# Nanobody substitutions against a Bacillales glyoxalase

Target, a glyoxalase from Bacillales: MNMIKGLLHAQITIPTGAEKEARAFYCDVLGLEEVSKPASLIDREGFWLKAGDRTLFVGVSDTEGRNAYLSYEVANIDDMRERLQSYGILLKECKAIPDYERFECFDPFGNILEFIMPISAFTYCS

Starting nanobody (VHH), numbered sequentially along the chain: QVQLQESGGGLVQAGGSLRLSCTTSGLDLSQLVNSWFRQAPGEEREFVGAIRPLFGFIDYADSVKGRFTISRDNAKNTFYLQMNSLKTEDTAVYYCAAGRTFYRRRAETYEYWGQGTQVTVSS

A model of the two together, with the target as the first chain:
């Protein structure tokens, strides 16, 4: 029996004044849908995104040392690679791990994004 | 080992203009925060302005807002500081910097620096 039922949401941090730029990246480039803030949090700076069946909080903070490193599962990693490259984003190709293809990039604020897609073992090129 | 290269400094009369350039062959500046700092004799290095990667959002120090403009030419791997309406208090060595930094106004967070170029504004 697991005491933890699952991950409810994740949080990334952006600097003060960066919400418009963050929306341009996470909503326009990545295609994540912005969702309404909970009413109890209406005064908290930032905005909420839907990523599949989970949510992502884009929070405002100038606290030193809090760069996020999140993984995003994608349906088609070549389509994501092509889209990010069309915006001039430099991709860091990572060592493949069994059953997955993946790469990384940075958002404009220094947060690391990993994009990862399941593949079958028979799709590896040797 | 990668070093940025400033150019365009010099002597100018108050009210005049100068344009500084910063470039390198060792890294892709379009992927980094690109910034300008300045240092007058006996003072600490002061933030002037920065441009973030991708969408080109720009932050300026209050003391230069409206007079200075940062721009970037990705094809030339070069970014610029256009300085208009110069004042004697703008006299300083100007440094370009680049890095992946959350804290764009803090000099210690930048990985790459130029050697500096002198700007002198005479009355």
């Amino acid at each position: 029996m697991n005491m933890i039922k699952g991950l409810l949401h994740a949080q990334i941090t952006i600097p003060t004044g960066a919400e418009k730029e963050a929306r341009a990246f996470y909503c326009d480039v990545l295609g994540l849908e912005e969702v309404s803030k909970p009413a109890s949090l209406i005064d908290r700076e930032g905005f909420w995104l839907k990523a599949g069946d989970r949510t992502l909080f884009v929070g405002v903070s100038d606290t030193e040392g809090r760069n996020a490193y999140l993984s995003y599962e994608v349906a088609n990693i070549d389509d994501m690679r092509e889209r990010l490259q069309s915006y001039g984003i430099l991709l860091k190709e990572c060592k493949a791990i069994p059953d997955y293809e993946r790469f990384e990039c940075f958002d404009p604020f220094g947060n690391i994004l990993e994009f990862i897609m399941p593949i079958s073992a028979f799709t590896y090129c040797s | 080992q990668v070093q940025l290269q400033e150019s365009g400094g010099g002597l100018v009369q108050a009210g005049g203009s100068l344009r500084l350039s910063c470039t390198t062959s060792g890294l892709d500046l379009s992927q980094l925060v690109n910034s300008w700092f300045r240092q007058a004799p006996g003072e600490e290095r002061e933030f002037v302005g920065a441009i973030r990667p991708l969408f080109g959002f720009i932050d300026y120090a209050d003391s230069v807002k409206g007079r200075f403009t940062i721009s970037r030419d990705n094809a030339k791997n070069t970014f610029y500081l256009q300085m208009n309406s110069l004042k004697t208090e703008d006299t300083a060595v100007y440094y370009c910097a680049a890095g992946r930094t959350f804290y764009r106004r803090r000099a210690e967070t930048y990985e790459y620096w130029g050697q500096g170029t002198q700007v002198t504004v005479s009355s």

All structures and binding effects below were predicted by computation, and none is an experimental finding.

## Design 1: p.Phe102Arg

Binder Phe102, in CDR3, lay against target Thr13, Ile14 and Pro15. The binder bearing p.Phe102Arg was predicted to engage the target about as tightly as the starting design did. Arg102 hydrogen-bonded to target Thr13 and Asn67, while binder Tyr103 lost its packing against target Asp62. The polar gains may have merely offset lost nonpolar contact, and the substitution was not kept.

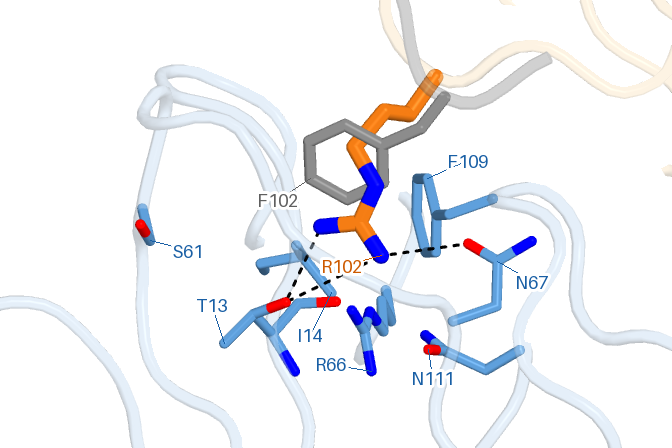
p.Phe102Arg near target Thr13, Ile14 and Asn67, with the old side chain gray, the new one orange and target residues blue. The close-ups each come from a single predicted structure, whose polar contacts are dashed; the text follows the consensus of the predictions, so the two can differ.

## Design 2: p.Phe55Val

In CDR2, binder Phe55 rested on target Pro108 and the helical residues Ala24, Phe25 and Val29. Modelled against the target, p.Phe55Val gave a large loss in affinity and was dropped. No reliable binding orientation emerged. Valine is hydrophobic but short, and probably could not cover the surface that the ring had covered.

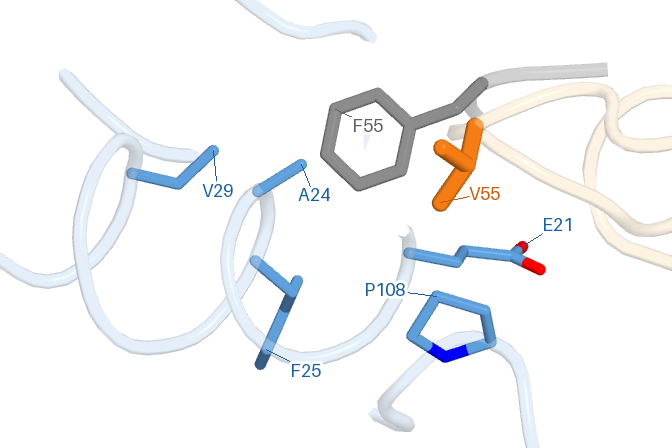
p.Phe55Val laid onto the earlier design's pose, near target Ala24, Phe25, Val29 and Pro108.

## Design 3: p.Phe57Ser

Binder Phe57, also in CDR2, leaned on target Lys20 and Glu21. With p.Phe57Ser, the target was expected to be held more tightly, and this became the best design so far. Ser57 hydrogen-bonded to Glu21, suggesting that a small hydroxyl suited this charged patch better than a ring. Elsewhere, binder Phe102 and Tyr103 reached target Gly65, although binder Phe55 left target Val29 and binder Arg106 lost its salt bridge to target Glu64.

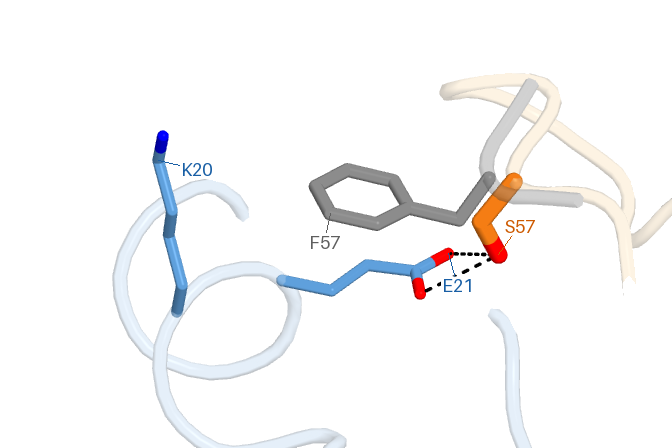
p.Phe57Ser beside target Lys20 and Glu21.

## Design 4: p.Gln31Asn

Binder Gln31, in CDR1, hydrogen-bonded to the backbone of target Gly88 and Leu90 and lay against Leu90. Computed for p.Gln31Asn was much weaker binding than for the best design so far, so Gln31 stayed. The variant could not be placed on the target with confidence. Asparagine keeps the amide on a shorter stalk, which might have altered how the loop sat, but the cause remained open.

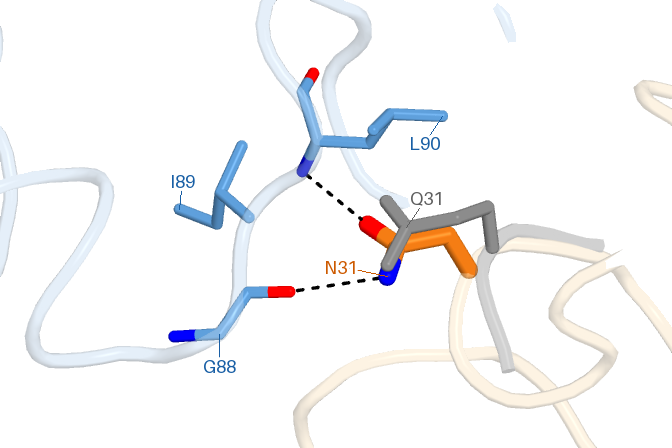
p.Gln31Asn beside target Gly88, Ile89 and Leu90.

## Design 5: p.Phe55Val

With Ser57 in place, binder Phe55 touched target Glu21, Ala24, Phe25 and Pro108. The predicted consequence of p.Phe55Val was greatly weakened binding, and it was discarded. Again the model found no dependable complex, so the nearby serine did not appear to make the ring dispensable.

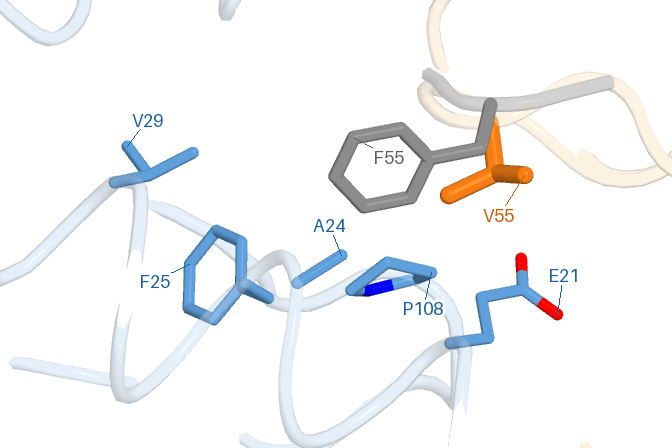
p.Phe55Val superimposed on the earlier design's pose, with target Glu21, Ala24, Phe25 and Pro108.

## Design 6: p.Phe55Arg

This substitution put a long, charged side chain in place of binder Phe55, on the same patch of target Glu21, Ala24, Phe25 and Pro108. The binder bearing it was predicted to engage the target far less tightly than the best design so far, which stood. Its placement was uncertain. Despite the neighboring glutamate, this mostly nonpolar patch seemed to need a broad hydrophobic face, which neither arginine nor valine offered.

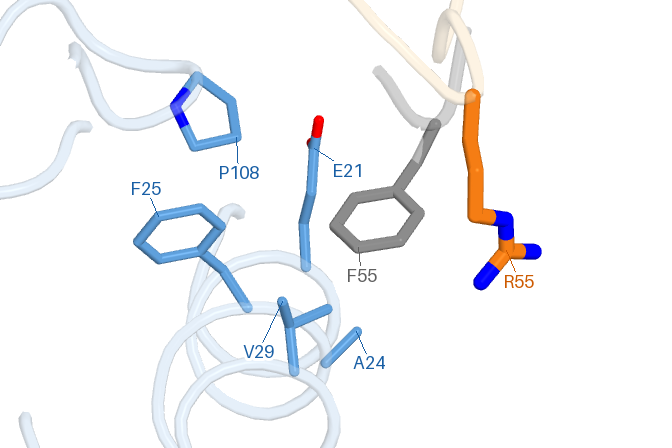
p.Phe55Arg laid onto the earlier design's pose, near target Glu21, Phe25 and Pro108.

## Design 7: p.Arg52Tyr and p.Tyr103His

Binder Arg52, in CDR2, formed a salt bridge with target Glu21 and also touched Pro108 and Phe109. Binder Tyr103, in CDR3, hydrogen-bonded to the backbone of target Asp62, Glu64 and Gly65. The pair gave a large modelled loss in affinity, and neither was retained. No convincing complex was obtained. Tyrosine could not replace the charge of Arg52, and histidine had less reach than Tyr103, but their effects could not be separated.

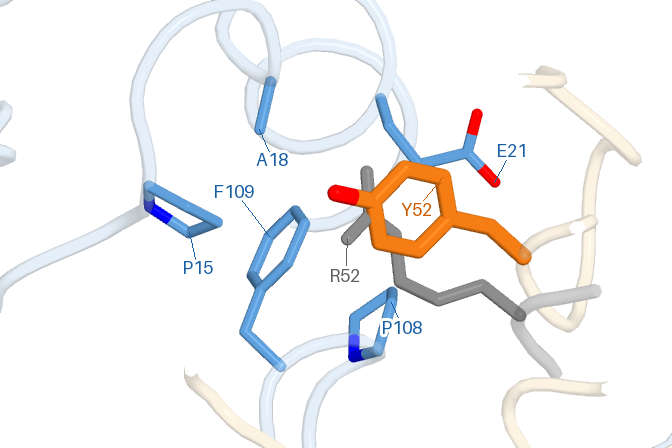
p.Arg52Tyr near target Glu21, Pro108 and Phe109.

## Design 8: p.Phe102Arg

In the Ser57 background, binder Phe102 contacted target Thr13, Ile14, Pro15 and Gly65. With p.Phe102Arg, the target was expected to be held more tightly, making this the best design so far. Arg102 lay along target Thr13, Pro15 and Phe109 and hydrogen-bonded to Asn67, though binder Tyr103 lost its bond to the target Asp62 backbone.

Arginine here seemed to combine packing with a polar tip. It had made no clear difference in design 1, so its benefit apparently depended on the substitution at binder position 57.

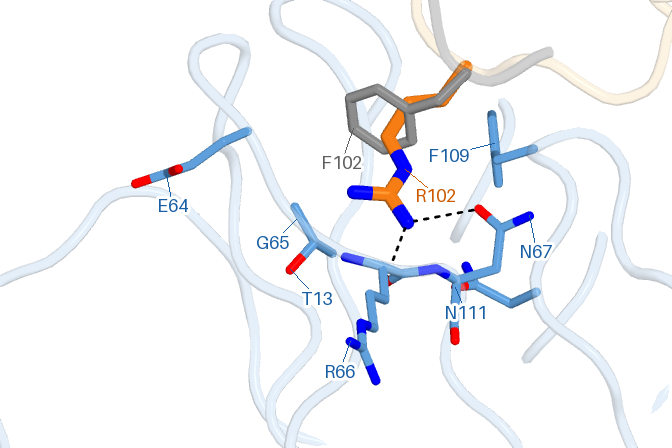
p.Phe102Arg among target Thr13, Gly65, Asn67 and Phe109.

## Design 9: p.Phe55Val and p.Arg100Ile

Binder Phe55 still covered target Glu21, Ala24, Phe25 and Pro108, while Arg100, in CDR3, rested on the target strand residue Phe106. Computed for the two substitutions was much weaker binding, and both were left behind. The binder's orientation was unresolved. Val55 alone had been similarly damaging, so little could be concluded about Ile100.

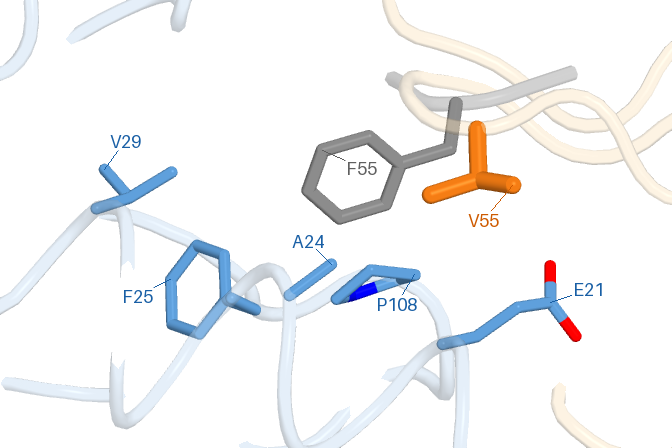
p.Phe55Val near target Ala24, Phe25 and Pro108.

## Design 10: p.Ser30Ile and p.Phe55Val

Binder Ser30, in CDR1, made no lasting contact with the target, whereas Phe55 sat on target Glu21, Ala24, Phe25 and Pro108. The predicted consequence of changing both was severely weakened binding, and the best design so far was unchanged. No trustworthy pose was found. Removing the ring could have sufficed to explain this, leaving the part played by Ile30 unclear.

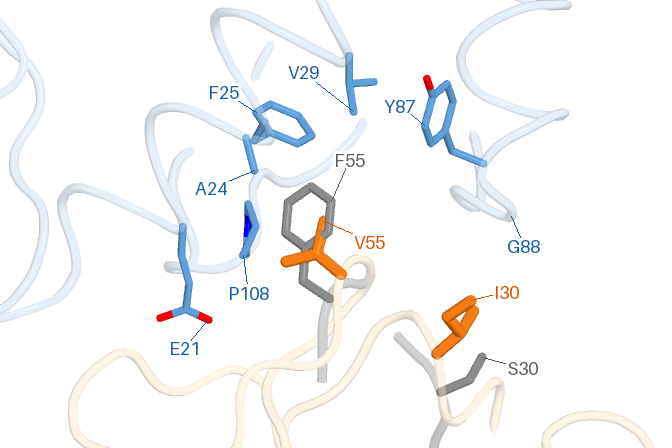
p.Phe55Val and p.Ser30Ile, with target Phe25, Tyr87, Gly88 and Pro108.

## Design 11: p.Ser30Ile

Here binder Ser30, which had no steady target partner, was replaced alone. The binder bearing p.Ser30Ile was predicted to engage the target far less tightly than the best design so far, and was set aside. Ile30 found no partner either, and binder Arg52 lost its packing against target Glu21. These contacts did not explain so large an effect, though a bulky, branched residue might have reshaped CDR1.

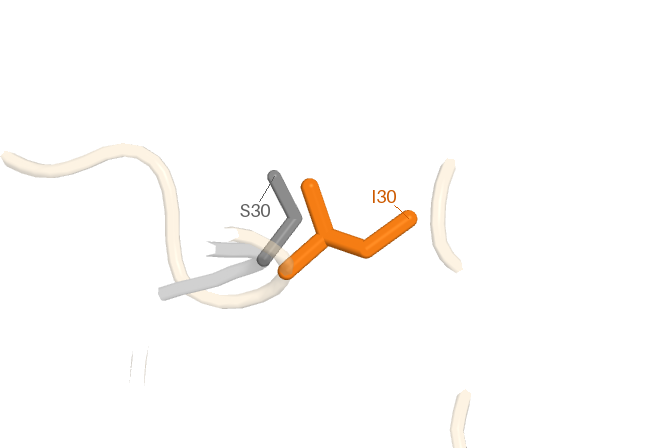
p.Ser30Ile, with no target residue close enough to be drawn.

## Design 12: p.Arg52Leu

Binder Arg52 paired its charge with target Glu21 and lay against Pro108 and Phe109. Modelled against the target, p.Arg52Leu gave a large loss in affinity, so arginine remained. The complex could not be modelled reliably. Leucine, like the tyrosine in design 7, could offer nonpolar contact but no positive charge, which suggested that the salt bridge mattered.

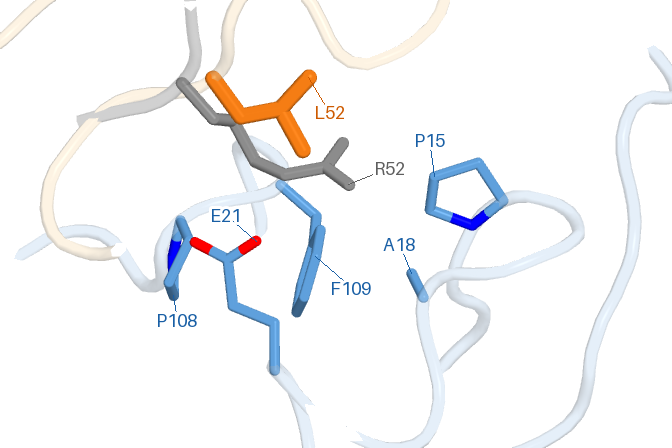
p.Arg52Leu near target Glu21, Pro108 and Phe109.

## Design 13: p.Pro53Phe

Binder Pro53, in CDR2, only grazed target Glu21 and Pro108. With p.Pro53Phe, the target was expected to be held more weakly, and the substitution was not adopted. Phe53 reached target Ile89, Asp107 and Pro108, but binder Leu54 lost target Tyr87 and binder Phe55 lost target Pro108. The new ring probably displaced its neighbors, and removing proline may also have loosened the loop.

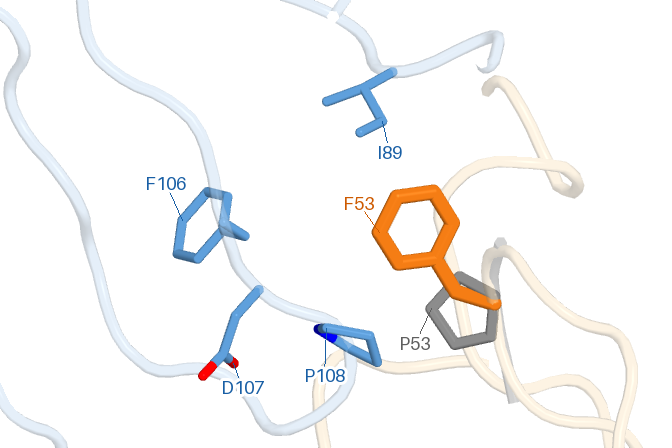
p.Pro53Phe beside target Ile89, Asp107 and Pro108.

## Design 14: p.Thr101Val and p.Tyr103Phe

In CDR3, binder Thr101 brushed target Phe109, and Tyr103 now lay against target Asp62 and Glu64 without its earlier hydrogen bonds. Computed for this pair, each removing a hydroxyl, was tighter binding, and it became the best design so far. Val101 remained marginal to the interface, while Phe103 spread over target Pro15 and Ser61 through Glu64. Binder Arg102 gained a hydrogen bond to the target Gly65 backbone. The less polar loop may have settled more closely, but neither substitution was tested alone.

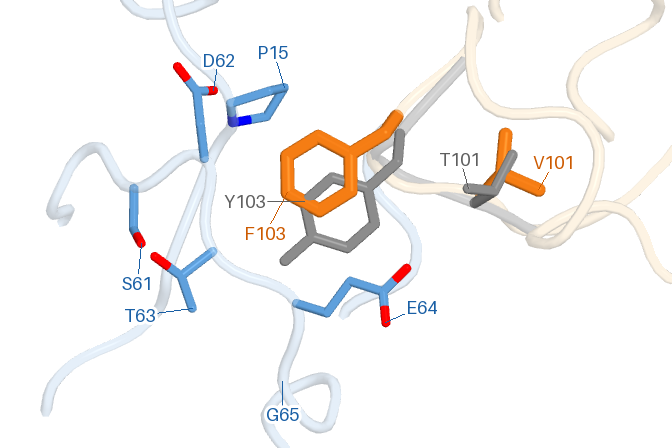
p.Tyr103Phe and p.Thr101Val, with target Pro15, Ser61, Asp62, Thr63 and Glu64.

## Design 15: p.Gln31Asn and p.Phe55Val

Binder Gln31 bonded to the backbone of target Gly88 and Leu90, and Phe55 covered target Ala24, Phe25 and Pro108. The predicted consequence of substituting both was greatly weakened binding, and neither was carried forward. Asn31 kept the backbone bonds and added contact with target Ile89, so reach alone did not explain design 4. Val55 touched only target Glu21, while binder Leu54 lost target Tyr87 and binder Arg102 traded its bond to target Gly65 for one to Thr13. The vacated hydrophobic patch was a plausible cause, although each substitution had also fared badly alone.

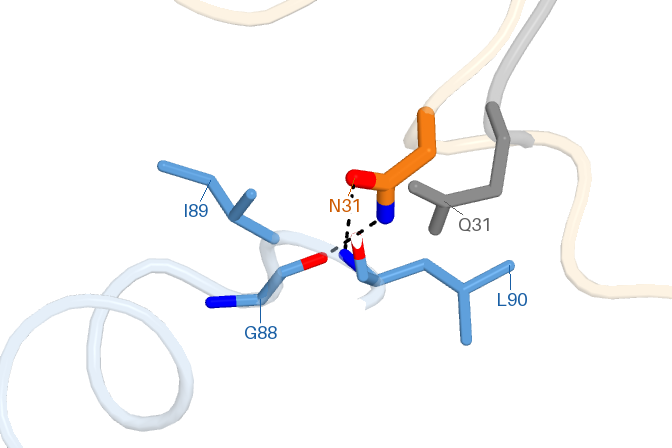
p.Gln31Asn beside target Gly88, Ile89 and Leu90.

## The overall best design

Design 14 was the best overall, with far stronger predicted binding than the start and a confidently modelled interface. It carried p.Phe57Ser, p.Thr101Val, p.Phe102Arg and p.Tyr103Phe.

Its sequence: QVQLQESGGGLVQAGGSLRLSCTTSGLDLSQLVNSWFRQAPGEEREFVGAIRPLFGSIDYADSVKGRFTISRDNAKNTFYLQMNSLKTEDTAVYYCAAGRVRFRRRAETYEYWGQGTQVTVSS

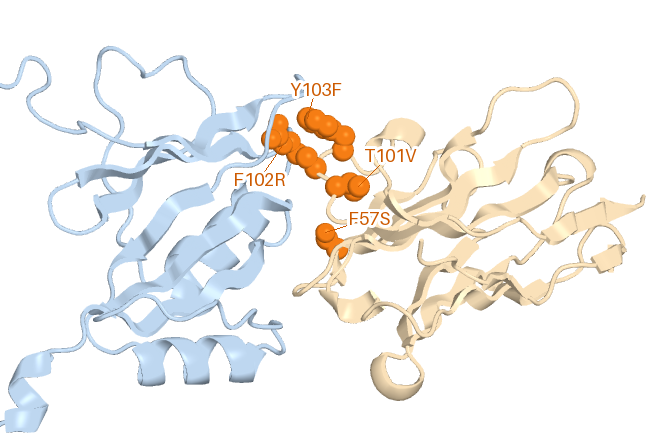
The final complex, with the target pale blue, the binder pale orange and side chains that differ from the start as orange spheres.

## What the predictions favored

In CDR2, the predictions favored an aromatic ring at binder position 55, over target Ala24, Phe25 and Pro108, with the untested Leu54 extending the hydrophobic contact to target Tyr87 and Ile89. Target Glu21 was best met by a positive Arg52 and a small, hydrogen-bonding Ser57. In CDR1, glutamine was preferred at position 31, against the backbone of target Gly88 and Leu90.

In CDR3, the preferred arrangement, with Ser57 present, had Arg102 bonding to target Gly65 and Asn67, and Phe103, introduced together with Val101, lying along target Ser61 through Glu64. Binder Arg100 rested on target Phe106 but was never varied alone. Binder Glu108 sat near the like-charged target Glu64, a possible repulsion left untested.

The predictions argued against valine or arginine at binder position 55, removing the charge at 52, shortening Gln31, and adding bulk at 30 or 53, even though those last two positions had little or no contact with the target.